The starting design was an 89-residue helical minibinder, and it had no well-defined position on its target, a DUF3343 domain-containing protein from Dehalobacterium formicoaceticum (possibly a single domain of it). All structures and binding effects described here were estimates from structure prediction, not measurements.

Target sequence: MTLENSYCVVIACGNTHVAMKVQKILNERGFNVFMMPTLRKIAAGCGLSIRFSSDELSNIQKSVYEMSIEPSLHQFYKVETNMGKYKVSQIG

Starting binder sequence: GLSQKELAKLALKILNGKADDDEVKLYEVYDYAYNLIHSLSKEKRKKLFKEYGVDDDDFSSKSAYEVQEKIADKYKDKPEELLKIVKAQ

Co-folded model of the target and the binder:
Amino acid sequence: MTLENSYCVVIACGNTHVAMKVQKILNERGFNVFMMPTLRKIAAGCGLSIRFSSDELSNIQKSVYEMSIEPSLHQFYKVETNMGKYKVSQIG
Amino acid sequence: GLSQKELAKLALKILNGKADDDEVKLYEVYDYAYNLIHSLSKEKRKKLFKEYGVDDDDFSSKSAYEVQEKIADKYKDKPEELLKIVKAQ
Repeated sequence: MTLENSYCVVIACGNTHVAMKVQKILNERGFNVFMMPTLRKIAAGCGLSIRFSSDELSNIQKSVYEMSIEPSLHQFYKVETNMGKYKVSQIG
Repeated sequence: GLSQKELAKLALKILNGKADDDEVKLYEVYDYAYNLIHSLSKEKRKKLFKEYGVDDDDFSSKSAYEVQEKIADKYKDKPEELLKIVKAQ
């Protein structure tokens, strides 16, 4: 599988505090996540997103739900990359 | 290398348009290293970890970040070479 034909998931965070808190807790729980600038196609409050592999989606969603953060402050998006172009769709 | 907190602050600095070219290159090499690790099959990832002196069959978060940091350090002055490796996966 090439990078051009893969997909990942991002958590678009409503503010910087939420983004850093979520990243810290996910790392402490053993998940491999990466902080990135929010993609231009995503309407988000702070411009920081947390990227991770689609293989971890259901476990990370469960973990984030257990953090009891206001739902509007974290939204999940699927990011599909094809030929240097990307498609974004909300999945939670 | 950068801590996860320092890397997050670097991402924010880039978003705000305050990072210089060297800081952007540094962020990019961490980005590419992450992509390399997480694009590989389990067997290839184990080989990669071993190449960087990390023996962890469970690919723990701590071990994965250690490998990412080591890859980023190796390619900090040549991110385009790392990008080629990532694209070849």

Each round edited the baseline, the best binder up to that point.

## Round 1: position 9

Changing lysine 9 to methionine, in the binder's first helix, likely strengthened engagement with the target. The binder now adopted a defined pose, with Met9 against Met20 on a target helix. An uncharged, flexible side chain presumably suited this nonpolar neighbour better than lysine. The variant became the baseline.

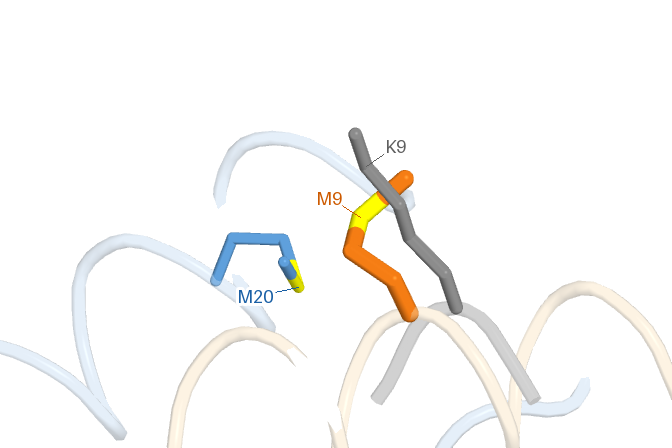
Lysine 9 to methionine beside target Met20, with the old side chain gray, the new one orange and target residues blue. Each close-up shows one of several predicted models, with close polar atoms joined by dashes; the text goes by what most predictions agree on, which may be fewer bonds.

## Round 2: position 30

In the second helix, changing tyrosine 30 to arginine increased the predicted affinity. Tyrosine had only grazed Phe34 on a target strand, whereas arginine rested against it, perhaps because a flexible, cationic side chain lies well along an aromatic ring. Binder Ala11 and Leu15 gained target Met36 and Pro37, respectively, while Leu12 left target Thr16 and Leu15 left target Leu48. The edit was kept.

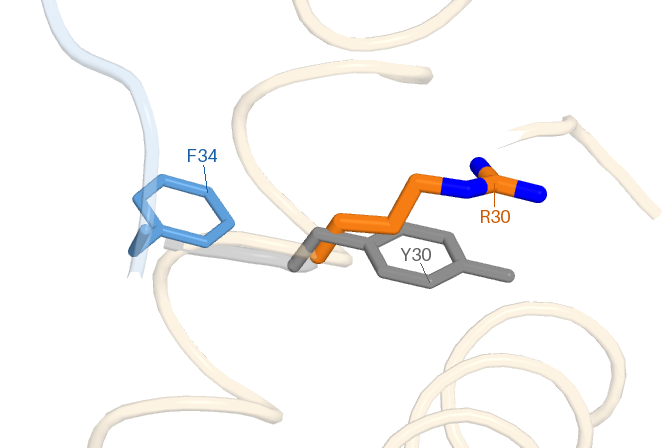
Tyrosine 30 to arginine, with target Phe34.

## Round 3: positions 11 and 61

With alanine 11 changed to tryptophan and serine 61 to lysine, the computed affinity declined sharply, and no reliable pose remained. Ala11 had lain against target Met35 and Met36. Ser61, in the fourth helix, had touched target Asn27 and Gly30 and hydrogen-bonded to the Phe31 backbone. Either larger residue could have crowded the interface.

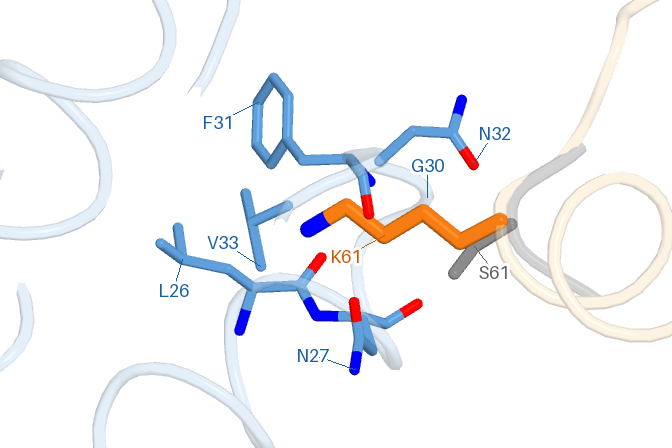
Serine 61 to lysine, overlaid on the earlier pose, near target Asn27, Gly30 and Phe31.

## Round 4: positions 12 and 64

The variant changing leucine 12 to glutamate and alanine 64 to tyrosine was expected to lose much affinity, and its placement became uncertain. Leu12 had packed against target Leu48, a poor partner for a carboxylate, while Ala64 had just reached target Asn32. Either edit could have been responsible.

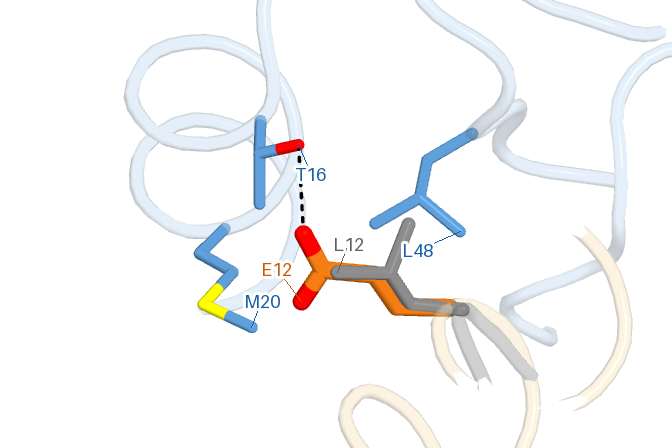
Leucine 12 to glutamate, with target Thr16, Met20 and Leu48.

## Round 5: positions 11 and 27

Changing alanine 11 to valine and tyrosine 27 to proline likely weakened engagement greatly, leaving no settled pose. Tyr27 had packed against target Phe34 and hydrogen-bonded to the Met35 backbone. Proline could not supply that bond and may have distorted the second helix, although the branched valine may also have contributed.

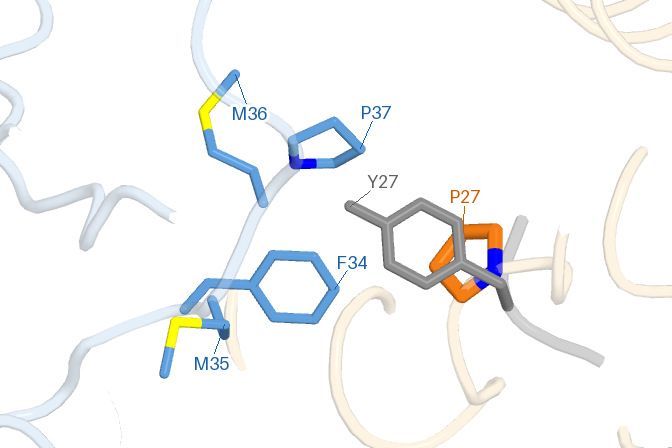
Tyrosine 27 to proline, overlaid on the earlier pose, with target Phe34 through Pro37.

## Round 6: position 34

Changing the binder's tyrosine 34 to isoleucine greatly decreased its predicted affinity, and the model could no longer place it. Tyrosine had lain along target Asn32, Val33 and Phe34, hydrogen-bonding to the Asn32 backbone. Isoleucine offered neither the flat ring nor the hydroxyl that this stretch seemed to favor.

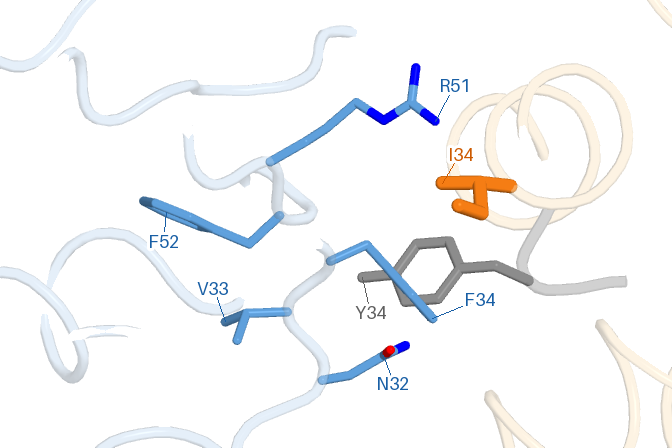
Tyrosine 34 to isoleucine, with target Asn32, Val33, Phe34 and Arg51.

## Round 7: position 8

For the alanine 8 to arginine variant, the modelled affinity fell steeply and the pose became indeterminate. Ala8 had nestled against target Met20 and Met35, where a long, charged side chain probably lacked room.

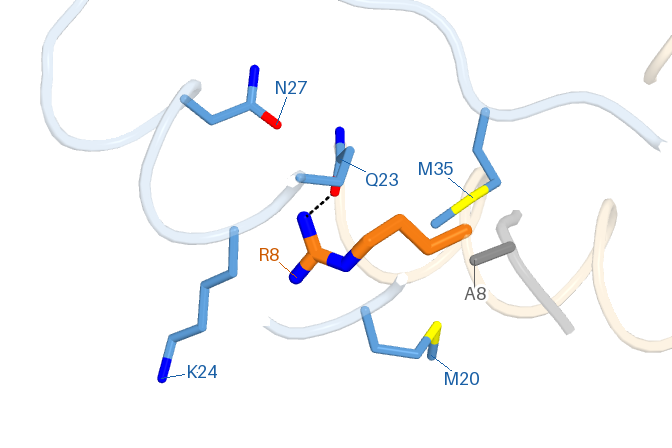
Alanine 8 to arginine, with target Met20, Gln23 and Met35.

## Round 8: position 8

The alanine 8 to leucine variant was predicted to lose considerable affinity, again without a dependable pose. Leucine was chemically suited to the target's methionines, so size seemed the likelier problem in both this round and the previous one.

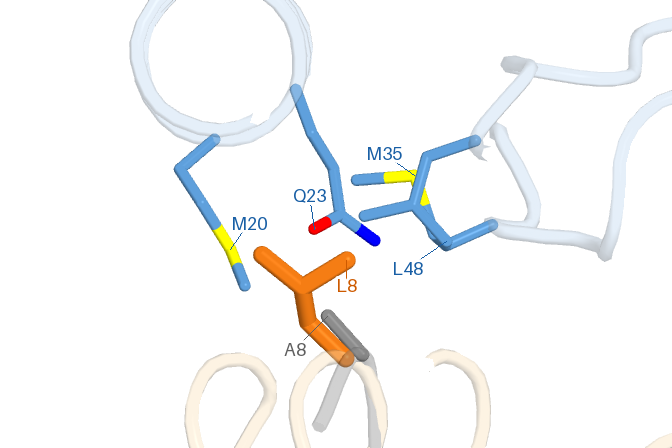
Alanine 8 to leucine, overlaid on the earlier pose, with target Met20, Met35 and Leu48.

## Round 9: positions 31 and 64

Changing aspartate 31 to serine and alanine 64 to methionine likely reduced engagement severely, and no clear arrangement emerged. Asp31 had touched target Phe34 and formed a salt bridge with target Arg51. Losing that charge pair was a plausible cause, but so was added bulk beside target Asn32.

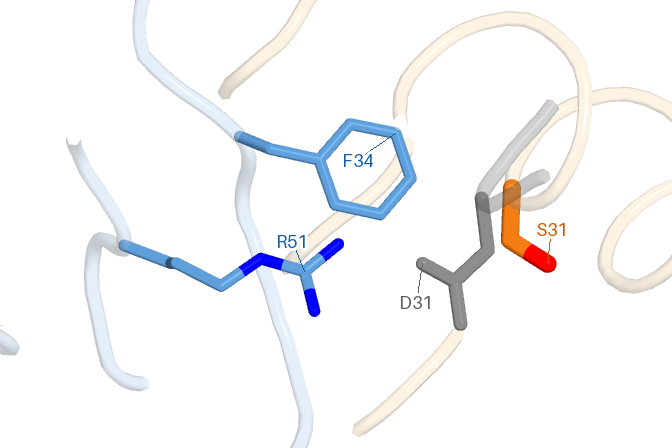
Aspartate 31 to serine, overlaid on the earlier pose, with target Phe34 and Arg51.

## Round 10: positions 11 and 86

Together, alanine 11 to proline and valine 86 to leucine decreased the computed affinity. Pro11 retained target Met35 and Met36 and added Pro37 and Leu48, while position 86 made no steady contact before or after. Despite some gains elsewhere, binder Leu7 lost target Phe34, and Ala8 and Tyr27 lost their packing and hydrogen bond, respectively, with target Met35. Proline may have disturbed the first helix, though it was not tested alone.

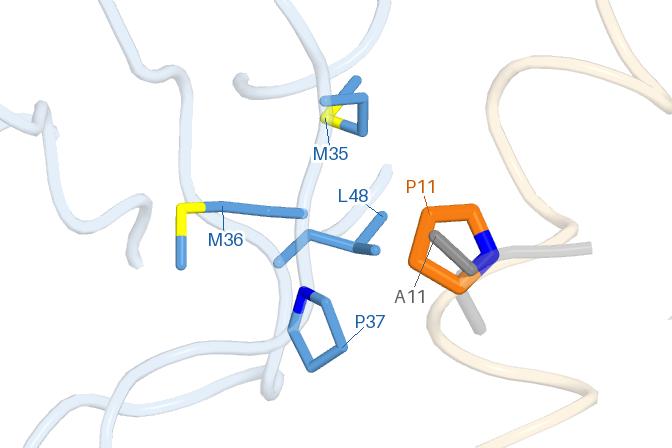
Alanine 11 to proline, with target Met35, Met36, Pro37 and Leu48.

## Round 11: position 61

For the serine 61 to alanine variant, the predicted affinity improved. Alanine gave up the hydrogen bond to the target's Phe31 backbone and the contact with Asn27, settling against the target loop at Gly30, Phe31 and Asn32. Binder Gln4, Tyr34 and Ala64 gained packing against target Gln23, Arg51 and Asn32, respectively. A snug, helix-favoring residue apparently outweighed the lost bond, and the edit was carried forward.

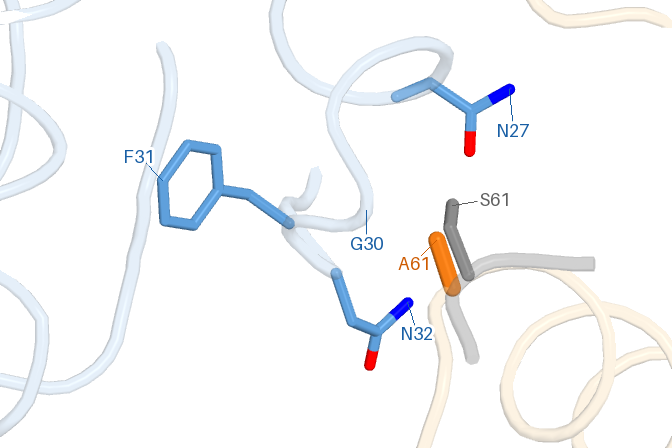
Serine 61 to alanine, with target Asn27, Gly30, Phe31 and Asn32.

## Round 12: positions 11 and 61

The variant changing alanine 11 to proline and alanine 61 to aspartate was expected to bind far more weakly, and it lacked a credible pose. Ala11 had sat against target Met36 and Pro37, and Ala61 against the target loop. Helix distortion, a charge pressed against that loop, or both could have been responsible.

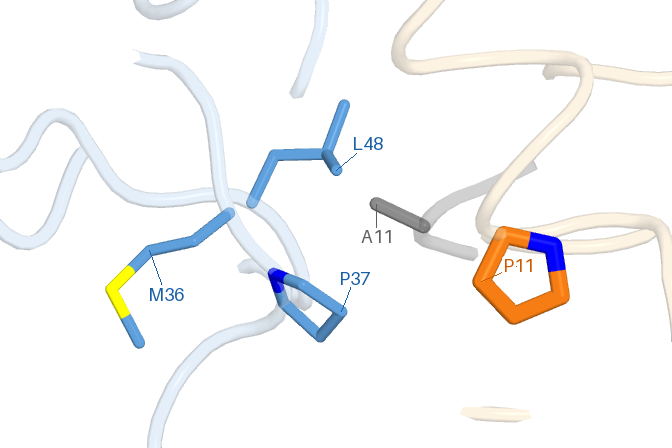
Alanine 11 to proline, with target Met36, Pro37 and Leu48.

## Round 13: position 34

Changing tyrosine 34 to phenylalanine likely weakened engagement. The ring still covered target Asn32, Val33 and Phe34, but lost the backbone hydrogen bond and the contact with target Arg51. Binder His38, Ala64 and Gln68 also lost their interactions with target Asn32, suggesting that the hydroxyl helped position this whole region.

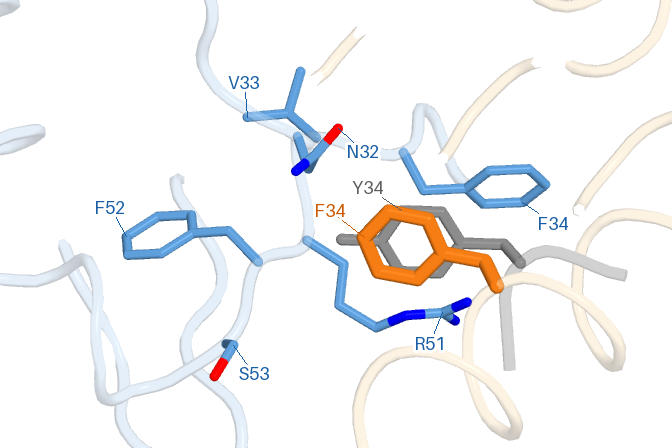
Tyrosine 34 to phenylalanine, with target Asn32, Val33, Phe34 and Arg51.

## Round 14: position 31

Changing aspartate 31 to phenylalanine markedly decreased the modelled affinity. The ring lay against target Phe34 and Arg51, but the salt bridge was gone and the binder shifted, pulling Gln4 from target Gln23 and Ala11 from target Met36 and Pro37. Packing alone apparently could not replace an acidic partner for the arginine.

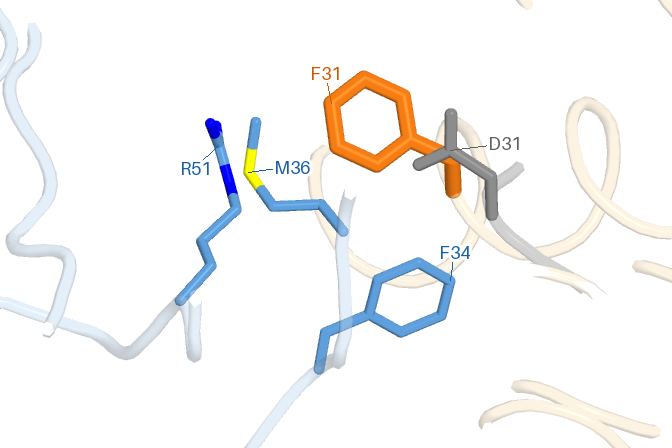
Aspartate 31 to phenylalanine, with target Phe34, Met36 and Arg51.

## Round 15: position 12

For the leucine 12 to phenylalanine variant, the computed affinity declined. Both side chains packed against target Leu48, and the variant even gained a hydrogen bond from Gln4 to target Gln23 and contact between Ala11 and target Met35. The contacts did not explain the decline.

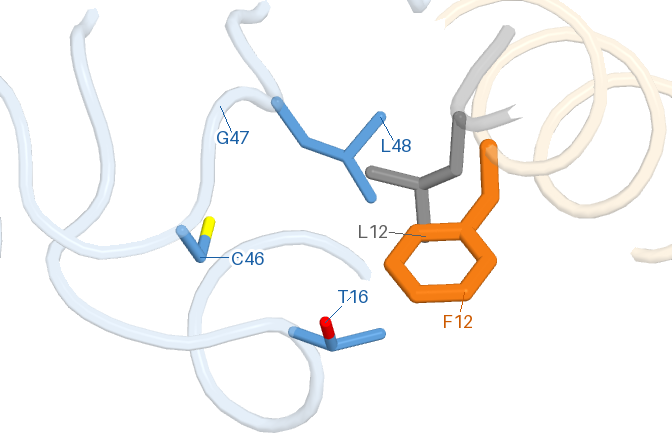
Leucine 12 to phenylalanine, with target Thr16, Cys46, Gly47 and Leu48.

## Round 16: position 34

The tyrosine 34 to leucine variant was predicted to lose much of its affinity, and its pose was unresolved. Like isoleucine, leucine fared worse than phenylalanine, suggesting that both the ring along target Asn32 to Phe34 and the hydrogen-bonding hydroxyl mattered.

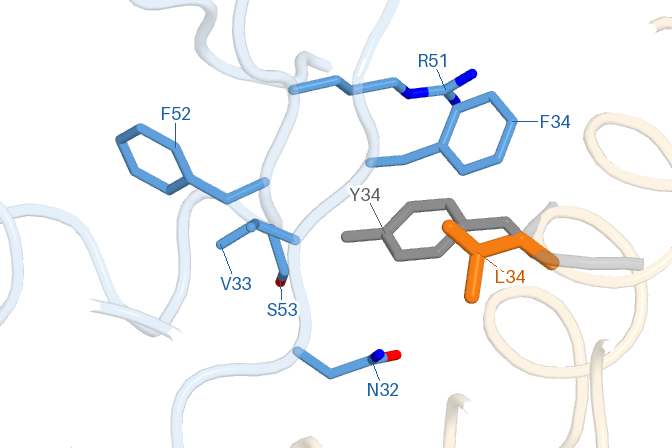
Tyrosine 34 to leucine, overlaid on the earlier pose, with target Asn32, Val33, Phe34 and Arg51.

## Round 17: position 27

Changing tyrosine 27 to arginine likely diminished engagement greatly, leaving the binder without a definite position. Although arginine can donate hydrogen bonds, it apparently could not reproduce tyrosine's combination of ring packing against target Phe34 and bonding to the target's Met35 backbone.

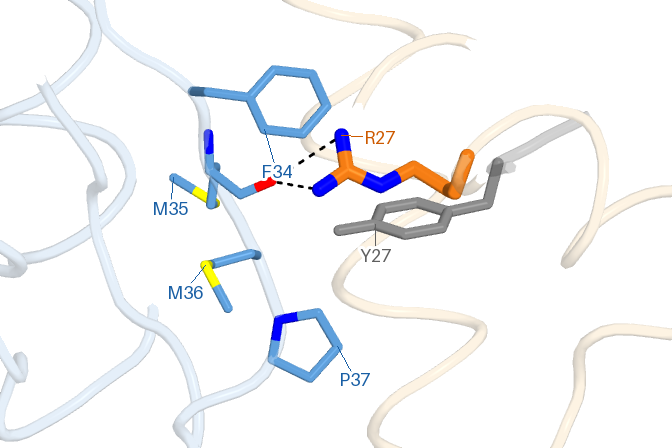
Tyrosine 27 to arginine, with target Phe34, Met35, Met36 and Pro37.

## Round 18: positions 31 and 35

Changing aspartate 31 to phenylalanine together with asparagine 35 to glutamate increased the predicted affinity. Binder Phe31 again lay against target Phe34 and Arg51, while Glu35 replaced asparagine's hydrogen bond to Arg51 with a salt bridge. Binder Tyr34 also gained a hydrogen bond to that arginine's backbone. Since phenylalanine alone had fared badly, glutamate appeared to rescue it by supplying the missing charge one helical turn away. Glutamate was not tested alone, and both edits were kept.

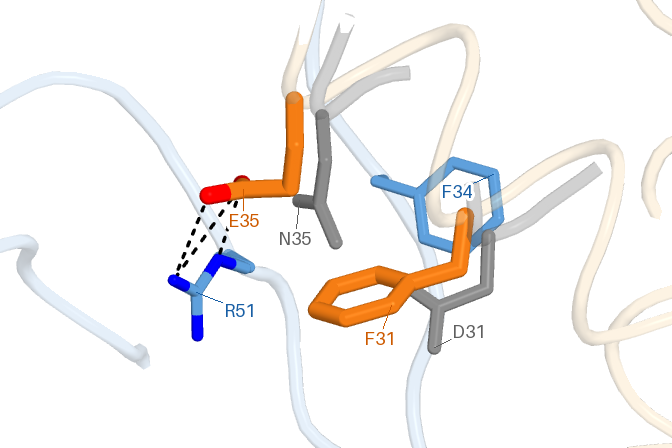
Aspartate 31 to phenylalanine and asparagine 35 to glutamate, with target Phe34 and Arg51.

## The final design and the target's preferences

The round 18 variant was the best overall, with a confidently modelled interface and far stronger predicted binding than the start. It carried Met9, Arg30, Phe31, Glu35 and Ala61, although Met9 was no longer among the interface contacts.

Final binder sequence: GLSQKELAMLALKILNGKADDDEVKLYEVRFYAYELIHSLSKEKRKKLFKEYGVDDDDFSAKSAYEVQEKIADKYKDKPEELLKIVKAQ

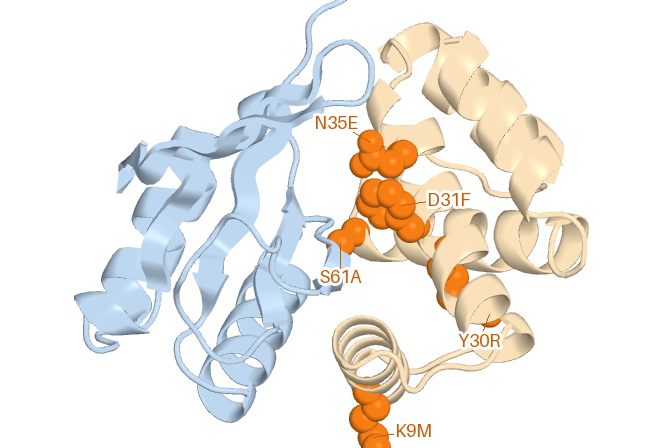
The final complex, with the target pale blue, the binder pale orange and side chains differing from the start as orange spheres.

The predictions favored a first helix that fitted closely against the target's nonpolar Met35, Met36, Pro37 and Leu48. This meant alanine at binder position 8 and leucine, rather than phenylalanine, at 12. Alanine also seemed preferable at 11, although its replacements were only tested alongside other edits.

On the second helix, they favored tyrosines at 27 and 34, combining ring packing with hydrogen bonds to the target backbone, and arginine at 30 against target Phe34. Target Arg51 appeared to need an acidic partner, either binder Asp31 or, better, Glu35 with Phe31 packed alongside. At the target's Gly30 to Asn32 loop, a small alanine was favored at binder position 61, while His38 and Gln68 hydrogen-bonded to target Asn32.

The predictions argued against enlarging position 8, replacing either anchoring tyrosine, or leaving target Arg51 without a countercharge. With less certainty, they also disfavored proline in the interface helices and bulky or charged residues against the target loop.